Engineer: The target is ribosome-associated translation inhibitor RaiA from Geothrix: MNIQIRGIGIPPTEALAAHIERRIAFSLSRFSAQIERVVVRFSDLNGPRGGADKLCRVGFTVKGLGPDAVEARDADLYFAVDQAAEKAGRRVARMLEQAKA

The starting design is a 91-residue minibinder: MKKIEIDLDKNPAIFLEEEIEGLDIYLYEDKKGEAVIVFQYAKDIKKLSPLKIYKSLKFKSKKEALKLLKKFAKLVEKYDIEKILKEIEKQ

Predicted structure:
């Protein structure tokens, strides 16, 4: 499963990239044969002033069904990643289930 | 501030960020074996504005889809995103 990580305005740290890879794998590895690519975008633009809005978007391309995405927001970027990865697993499962009908 | 990534063997095949706007262009094969190009656009990528399907095009052959995709690969390197969106609307 191909995972691409993109920071809006700032590259990911090694720790964040590793966390993203682990959480995406945990949530999506069972679908790896059906997923062509995962693109994770995150934003931490409130850094100097602090803030509640760390953002994570998980985009994925499902074979035969095309692209889709989910998003999560949290004061903690790691937690935003966790939530977005979980949502992505549920979304892919739903897409594949609906395609059987 | 303009970022472009082009890799016609991966998805998104064309990735464009310009200021706070984003455009992703995908090429995939649907269940009928037809090639599909999807254009996704976000007006404000910094506020987690969702990339929305701007337009989707079906082609009977991957060759025809790749021809259009290569056209957009050239356009994104030359023009701003507003002109790219107008060209998408002509499709």
């Amino acid at each position: 499963m191909n995972i691409q990580i993109r920071g809006i305005g700032i590259p990911p740290t090694e720790a964040l990239a590793a966390h993203i890879e682990r959480r995406i794998a945990f949530s999506l590895s069972r679908f790896s044969a059906q997923i062509e690519r995962v693109v994770v975008r995150f934003s931490d633009l409130n850094g100097p002033r602090g803030g509640a809005d760390k953002l994570c978007r998980v985009g994925f391309t499902v074979k035969g069904l095309g692209p889709d995405a989910v998003e999560a927001r949290d004061a903690d970027l790691y937690f935003a990643v966790d939530q977005a990865a979980e949502k992505a697993g549920r979304r892919v499962a739903r897409m594949l289930e609906q395609a059987k009908a | 501030m303009k970022k472009i990534e082009i890799d016609l063997d991966k998805n998104p095949a064309i990735f464009l960020e310009e200021e706070i706007e984003g455009l992703d262009i995908y090429l995939y094969e649907d269940k009928k074996g037809e090639a599909v190009i999807v254009f996704q656009y976000a007006k404000d990528i910094k506020k987690l504005s969702p990339l929305k399907i701007y337009k989707s095009l079906k082609f009977k052959s991957k060759k025809e889809a790749l021809k259009l995709l290569k056209k957009f690969a050239k356009l994104v390197e030359k023009y701003d995103i507003e002109k790219i969106l107008k060209e998408i609307e002509k499709q």

What does the site look like?

Analyst: It is mostly strands. The target offers a basic group of R6, R37, R41, R57 and R73, nonpolar side chains such as I8, V39 and L55, and an uncharged stretch from G64 to P67. All structures and binding effects here come from computation, not measurement. Each variant is compared with the template, the best design so far.

Engineer: Is binding enhanced by E29M+L48T, in the binder's third strand and a loop?

Analyst: The starting design has no reliable placement on the target, so its contacts are unknown. Predicted binding is essentially unaltered, and the template stays. M29 only grazes target G47 and T48 finds no lasting partner, so neither seems to add much.

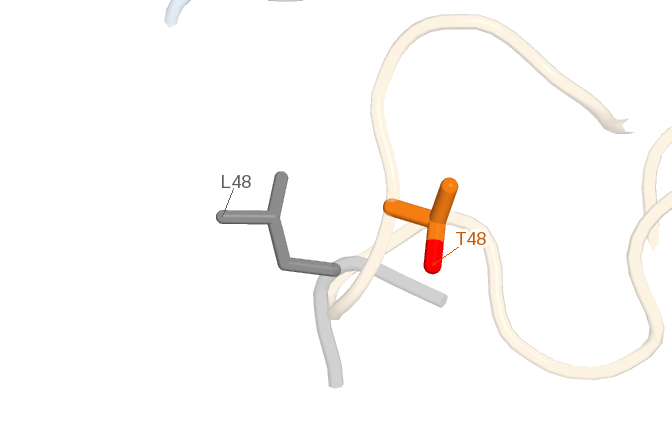
L48T on superposed binders, with the old side chain gray and the new one orange; target residues, blue in close-ups, are too distant to appear here. These views use one predicted model apiece and draw its polar contacts as dashes; the text counts only contacts that most of the models share.

Engineer: Is D24T+K47M, also in the third strand and a loop, an upgrade or a downgrade?

Analyst: A predicted downgrade. The placement remains uncertain, so contacts cannot explain it, and neither substitution can be singled out.

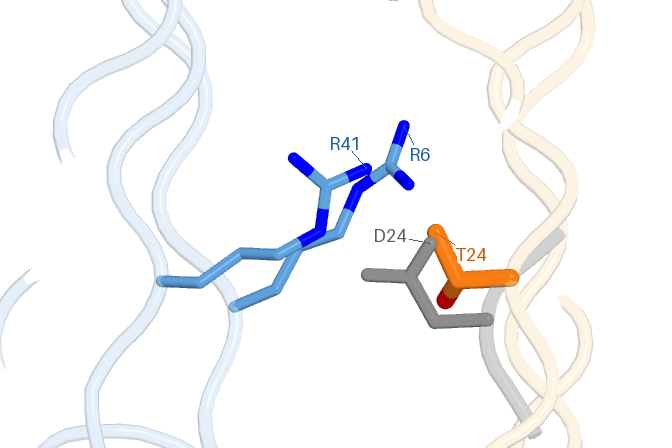
D24T on superposed binders, with target R6 and R41.

Engineer: Would L48E, putting a charge in that loop, make the binder better?

Analyst: Probably not; it looks worse in the prediction. No clear binding mode emerges, which suggests that simply adding an acid is not enough for this basic surface.

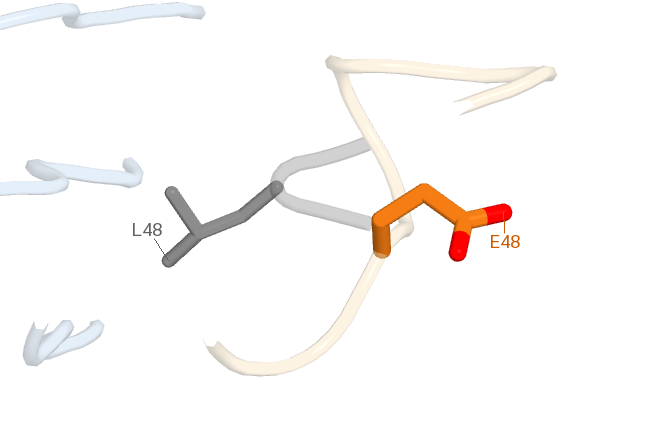
L48E on superposed binders, with no target residue near enough to draw.

Engineer: Which direction does the affinity move with E17P, in the second strand?

Analyst: Downward, as modelled. There are still no dependable contacts to read, though proline lacks a backbone NH and may disturb the strand.

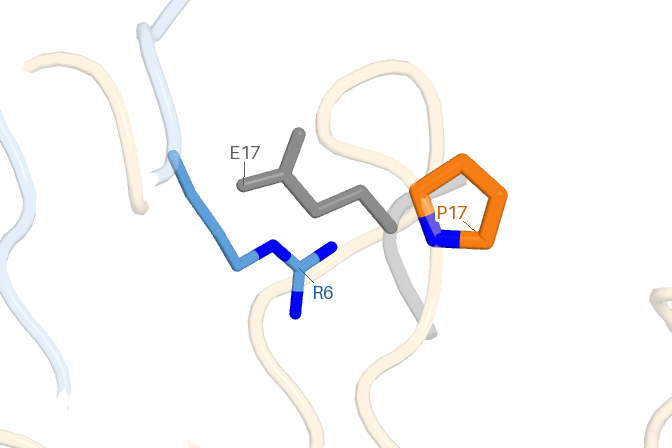
E17P on superposed binders, with target R6.

Engineer: What's the likely effect of Y26D, in the third strand?

Analyst: Likely a loss in predicted binding, with the placement again unresolved. A small charged group may be a poor replacement for a largely nonpolar ring here.

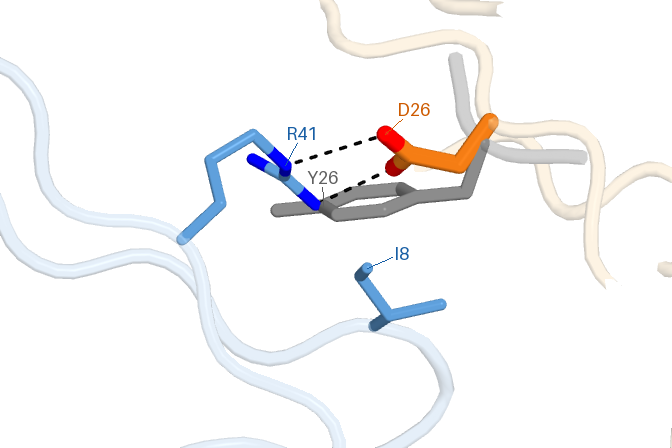
Y26D on superposed binders, with target I8 and R41.

Engineer: Is binding enhanced by Y26I, at the same position?

Analyst: Yes, greatly enhanced in the prediction, and this becomes the template. The binder now takes a defined position, with I26 against target P67. A compact hydrophobic side chain plausibly fits that proline better than bulky tyrosine or charged aspartate.

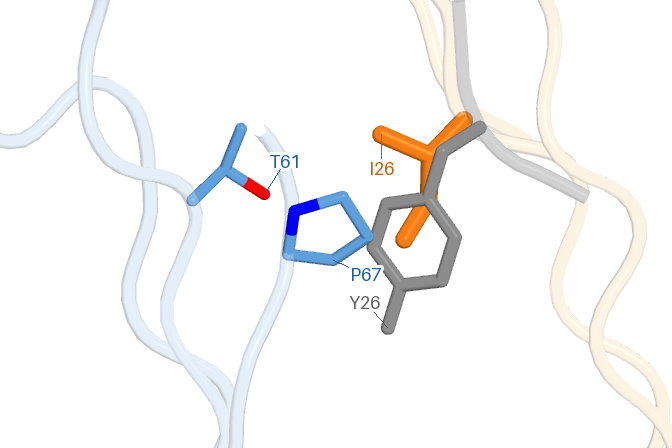
Y26I, with target T61 and P67.

Engineer: In this template, third-strand Y28 lies along target G64 to P67. Loop residue K31 shares a backbone hydrogen bond with target G64 and touches L65 and A99. Is Y28I+K31W an upgrade or a downgrade?

Analyst: A large predicted downgrade. The binder loses its defined placement. Both substitutions alter the same patch, and this pair cannot tell us which does the damage.

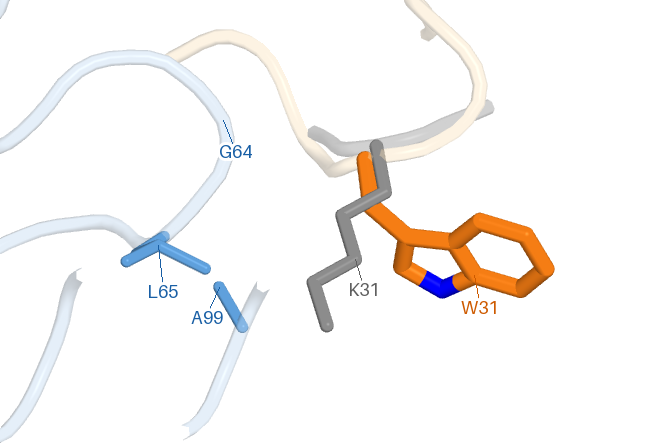
K31W on superposed binders, with target G64, L65 and A99.

Engineer: The binder's L48 rests on target L55. Would L48V make it better?

Analyst: Probably not; its computed binding looks far worse. V48 meets target E71 and R73 instead, and the backbone of binder S49 bonds to E71. Binder D7 stops packing against target R37, and binder K46 loses its backbone bond to S43. The shorter, branched side chain may seat the loop differently, with effects across the interface.

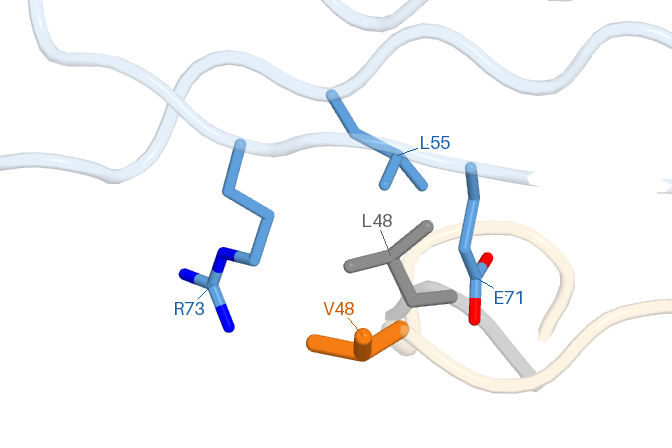
L48V, with target L55, E71 and R73.

Engineer: Which direction does the affinity move with Y28E, replacing the ring that covers target G64 to P67?

Analyst: Sharply downward, by prediction, and no reliable placement survives. That uncharged stretch probably offers glutamate little compensation for leaving water.

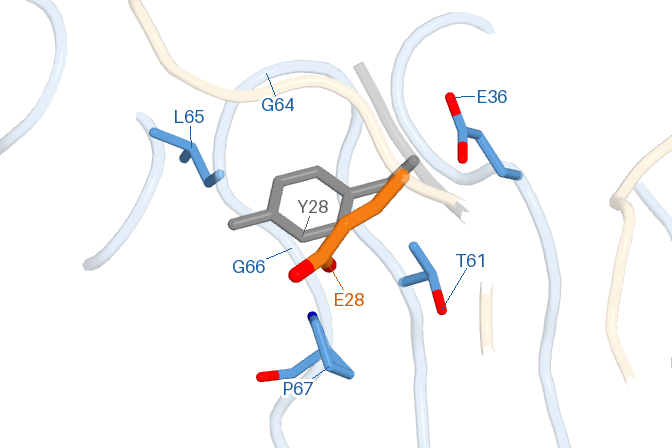
Y28E on superposed binders, with target E36, T61 and G64 to P67.

Engineer: Binder E17 leans on target R6 and forms salt bridges with R6 and R41. What's the likely effect of E17D?

Analyst: Likely a gain in predicted binding, and it joins Y26I in the template. D17 keeps both salt bridges. New backbone hydrogen bonds run from binder K3 to target R6, and from binder L48 and S49 to target R57, although D7 and K46 lose packing against target R37 and L45, respectively. The shorter acid may let the partners settle closer.

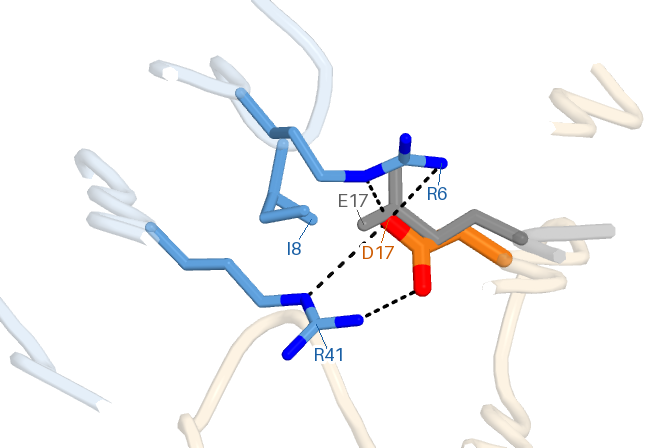
E17D, with target R6, I8 and R41.

Engineer: Second-strand F15 sits on target R37 and V39. Binder K31 bonds to the backbones of target G64 and A99 and touches L65. Is binding enhanced by F15P+K31S?

Analyst: No, it is predicted to be greatly diminished. P15 contacts target Q4 and R6 instead, and S31 keeps only the G64 bond. Binder K3, D7 and N11 lose polar links to target R6, R37 and E36, respectively. A distorted strand, the missing ring or the lysine's lost reach could each contribute.

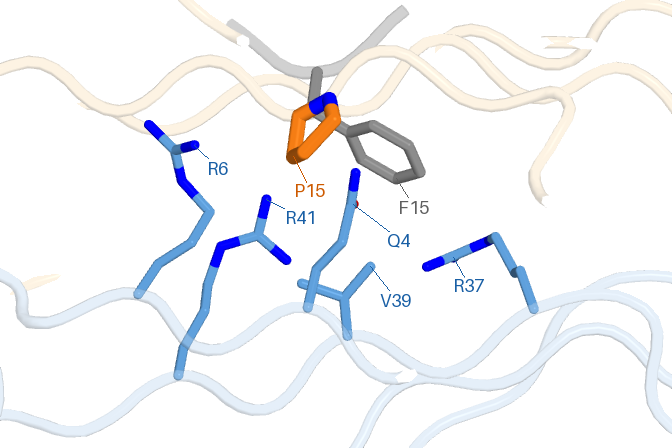
F15P, with target Q4, R6, R37, V39 and R41.

Engineer: The backbone of loop residue K46 hydrogen-bonds to target S43. Is K46P an upgrade or a downgrade?

Analyst: A large downgrade, as computed. The P46 backbone bonds to target R73 instead, while binder L48 loses its hold on target C56 and R57. Proline's rigidity probably reshapes the loop.

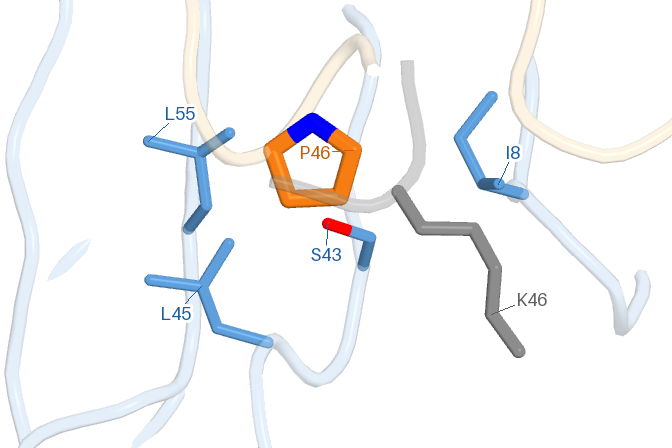
K46P, with target I8, S43, L45 and L55.

Engineer: First-strand E5 just brushes target Q4 and R6, and third-strand G22 has no consistent partner. Would E5S+G22Q make the binder better?

Analyst: Probably, yes, by a wide predicted margin, and both enter the template. S5 hydrogen-bonds to target Q4 and R6, while Q22 lies against R41 and bonds to R57. Binder D17 adds packing with target I8 and R41, and L48 with target R73, though a few contacts go, including the bond from K46 to target S43. Both new side chains seem well sized for their polar partners, but their contributions cannot be separated.

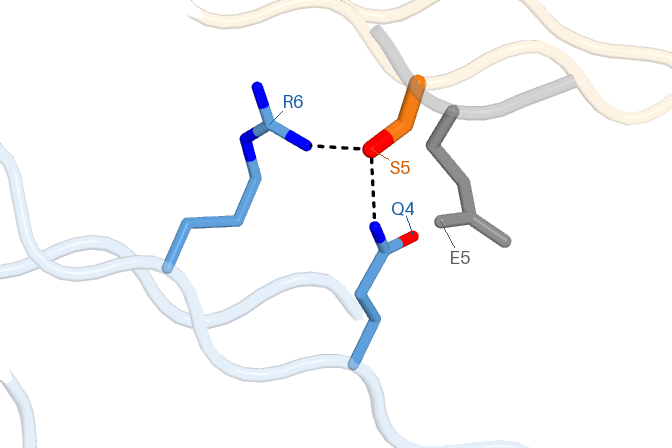
E5S, with target Q4 and R6.

Engineer: Binder Y28 still spans target G64 to P67. Which direction does the affinity move with Y28H?

Analyst: Nowhere; the predicted affinity stays about put, and the template keeps tyrosine. H28 touches only target G66, so a flat ring may matter more than covering the whole stretch.

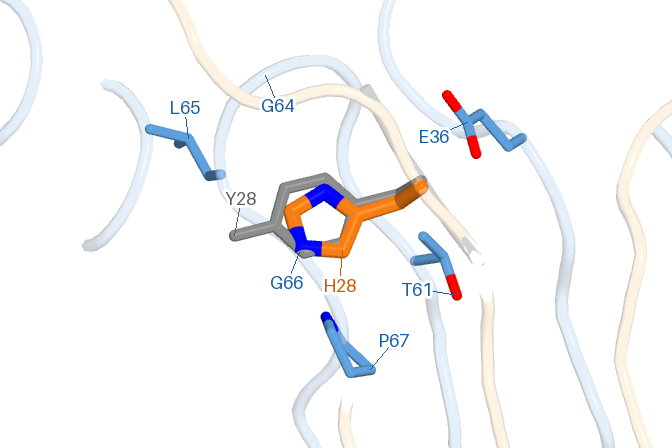
Y28H, with target E36, T61 and G64 to P67.

Engineer: Binder K31 still engages target G64, L65 and A99, and loop residue L51 nestles against target R57 and A69. What's the likely effect of K31Y+L51Q?

Analyst: Likely a large loss in modelled binding. Y31 retains only the backbone bond to G64, and Q51 touches R57 but not A69. Hydrogen bonds from binder S5 to target R6 and from binder S49 to target R57 also disappear. Lost packing at either substituted position could be responsible.

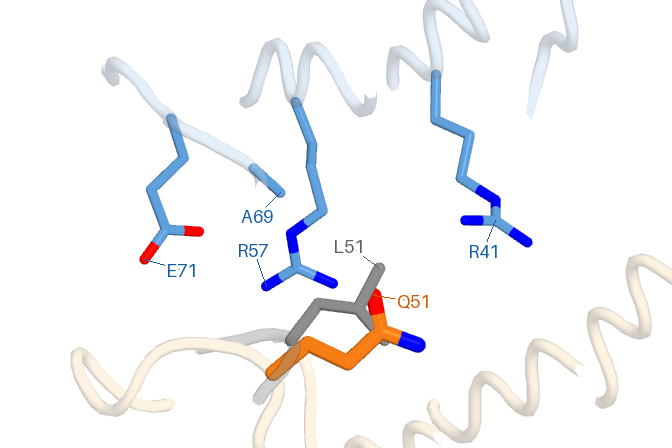
L51Q, with target R41, R57, A69 and E71.

Engineer: Binder D17 pairs with the charges of target R6 and R41 and also touches I8. Is binding enhanced by D17M?

Analyst: No, it is expected to be diminished. M17 keeps the I8 contact but forms neither salt bridge, and binder K3 loses its bond to R6. Binder I45 and L48 pick up packing elsewhere, which apparently cannot replace the charge pairing.

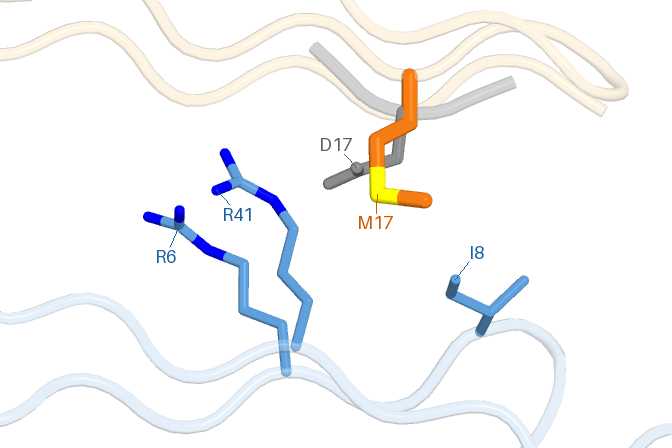
D17M, with target R6, I8 and R41.

Engineer: Is Y28G, removing the side chain that lies over target G64 to P67, an upgrade or a downgrade?

Analyst: A large predicted downgrade. The binder no longer has a dependable placement. Since glutamate also fares badly and histidine is tolerated, the likely need is for a ring against this stretch.

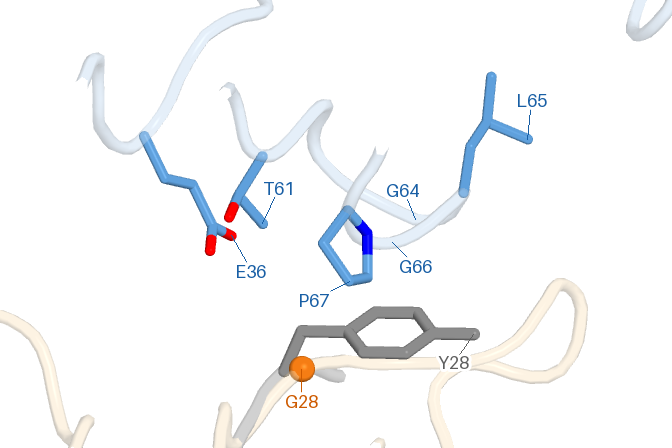
Y28G on superposed binders, with target E36, T61 and G64 to P67.

Engineer: Which design comes out best overall?

Analyst: The one carrying E5S+E17D+G22Q+Y26I. It is predicted to bind far better than the start, with a confidently modelled interface. Its sequence is: MKKISIDLDKNPAIFLDEEIEQLDIILYEDKKGEAVIVFQYAKDIKKLSPLKIYKSLKFKSKKEALKLLKKFAKLVEKYDIEKILKEIEKQ

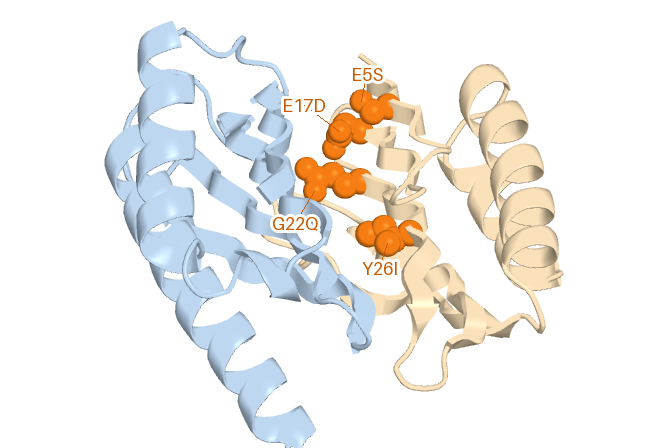
The whole final complex, with the target pale blue, the binder pale orange and the side chains that differ from the start as orange spheres.

Engineer: What does this target want from a binder?

Analyst: At target G64 to P67, the predictions favor a compact hydrophobic side chain at binder position 26 and a ring at 28, either tyrosine or histidine. Binder V38 and Q40 also meet P67, while E29 and K31 pair with the backbone of G64.

On the basic face, they favor an acid at binder position 17 between target R6 and R41, with aspartate ahead of glutamate and methionine. Serine at 5 and glutamine at 22 are favored as a pair, supplying hydrogen bonds to target Q4, R6 and R57. Binder D7 and D24 add salt bridges to target R37 and R41, respectively. Leucine is preferred over valine at 48, and F15, K31 and L51 look worth keeping, though those three are only ever changed alongside another residue.

The predictions disfavor proline at binder positions 17 and 46, and possibly 15. They also argue against acids at 26, 28 or 48, stripping the ring from 28, and trading the salt bridges at 17 for nonpolar contact. Negative charge appears to help where it meets the target's arginines directly, while the stretch around P67 calls for close, uncharged packing.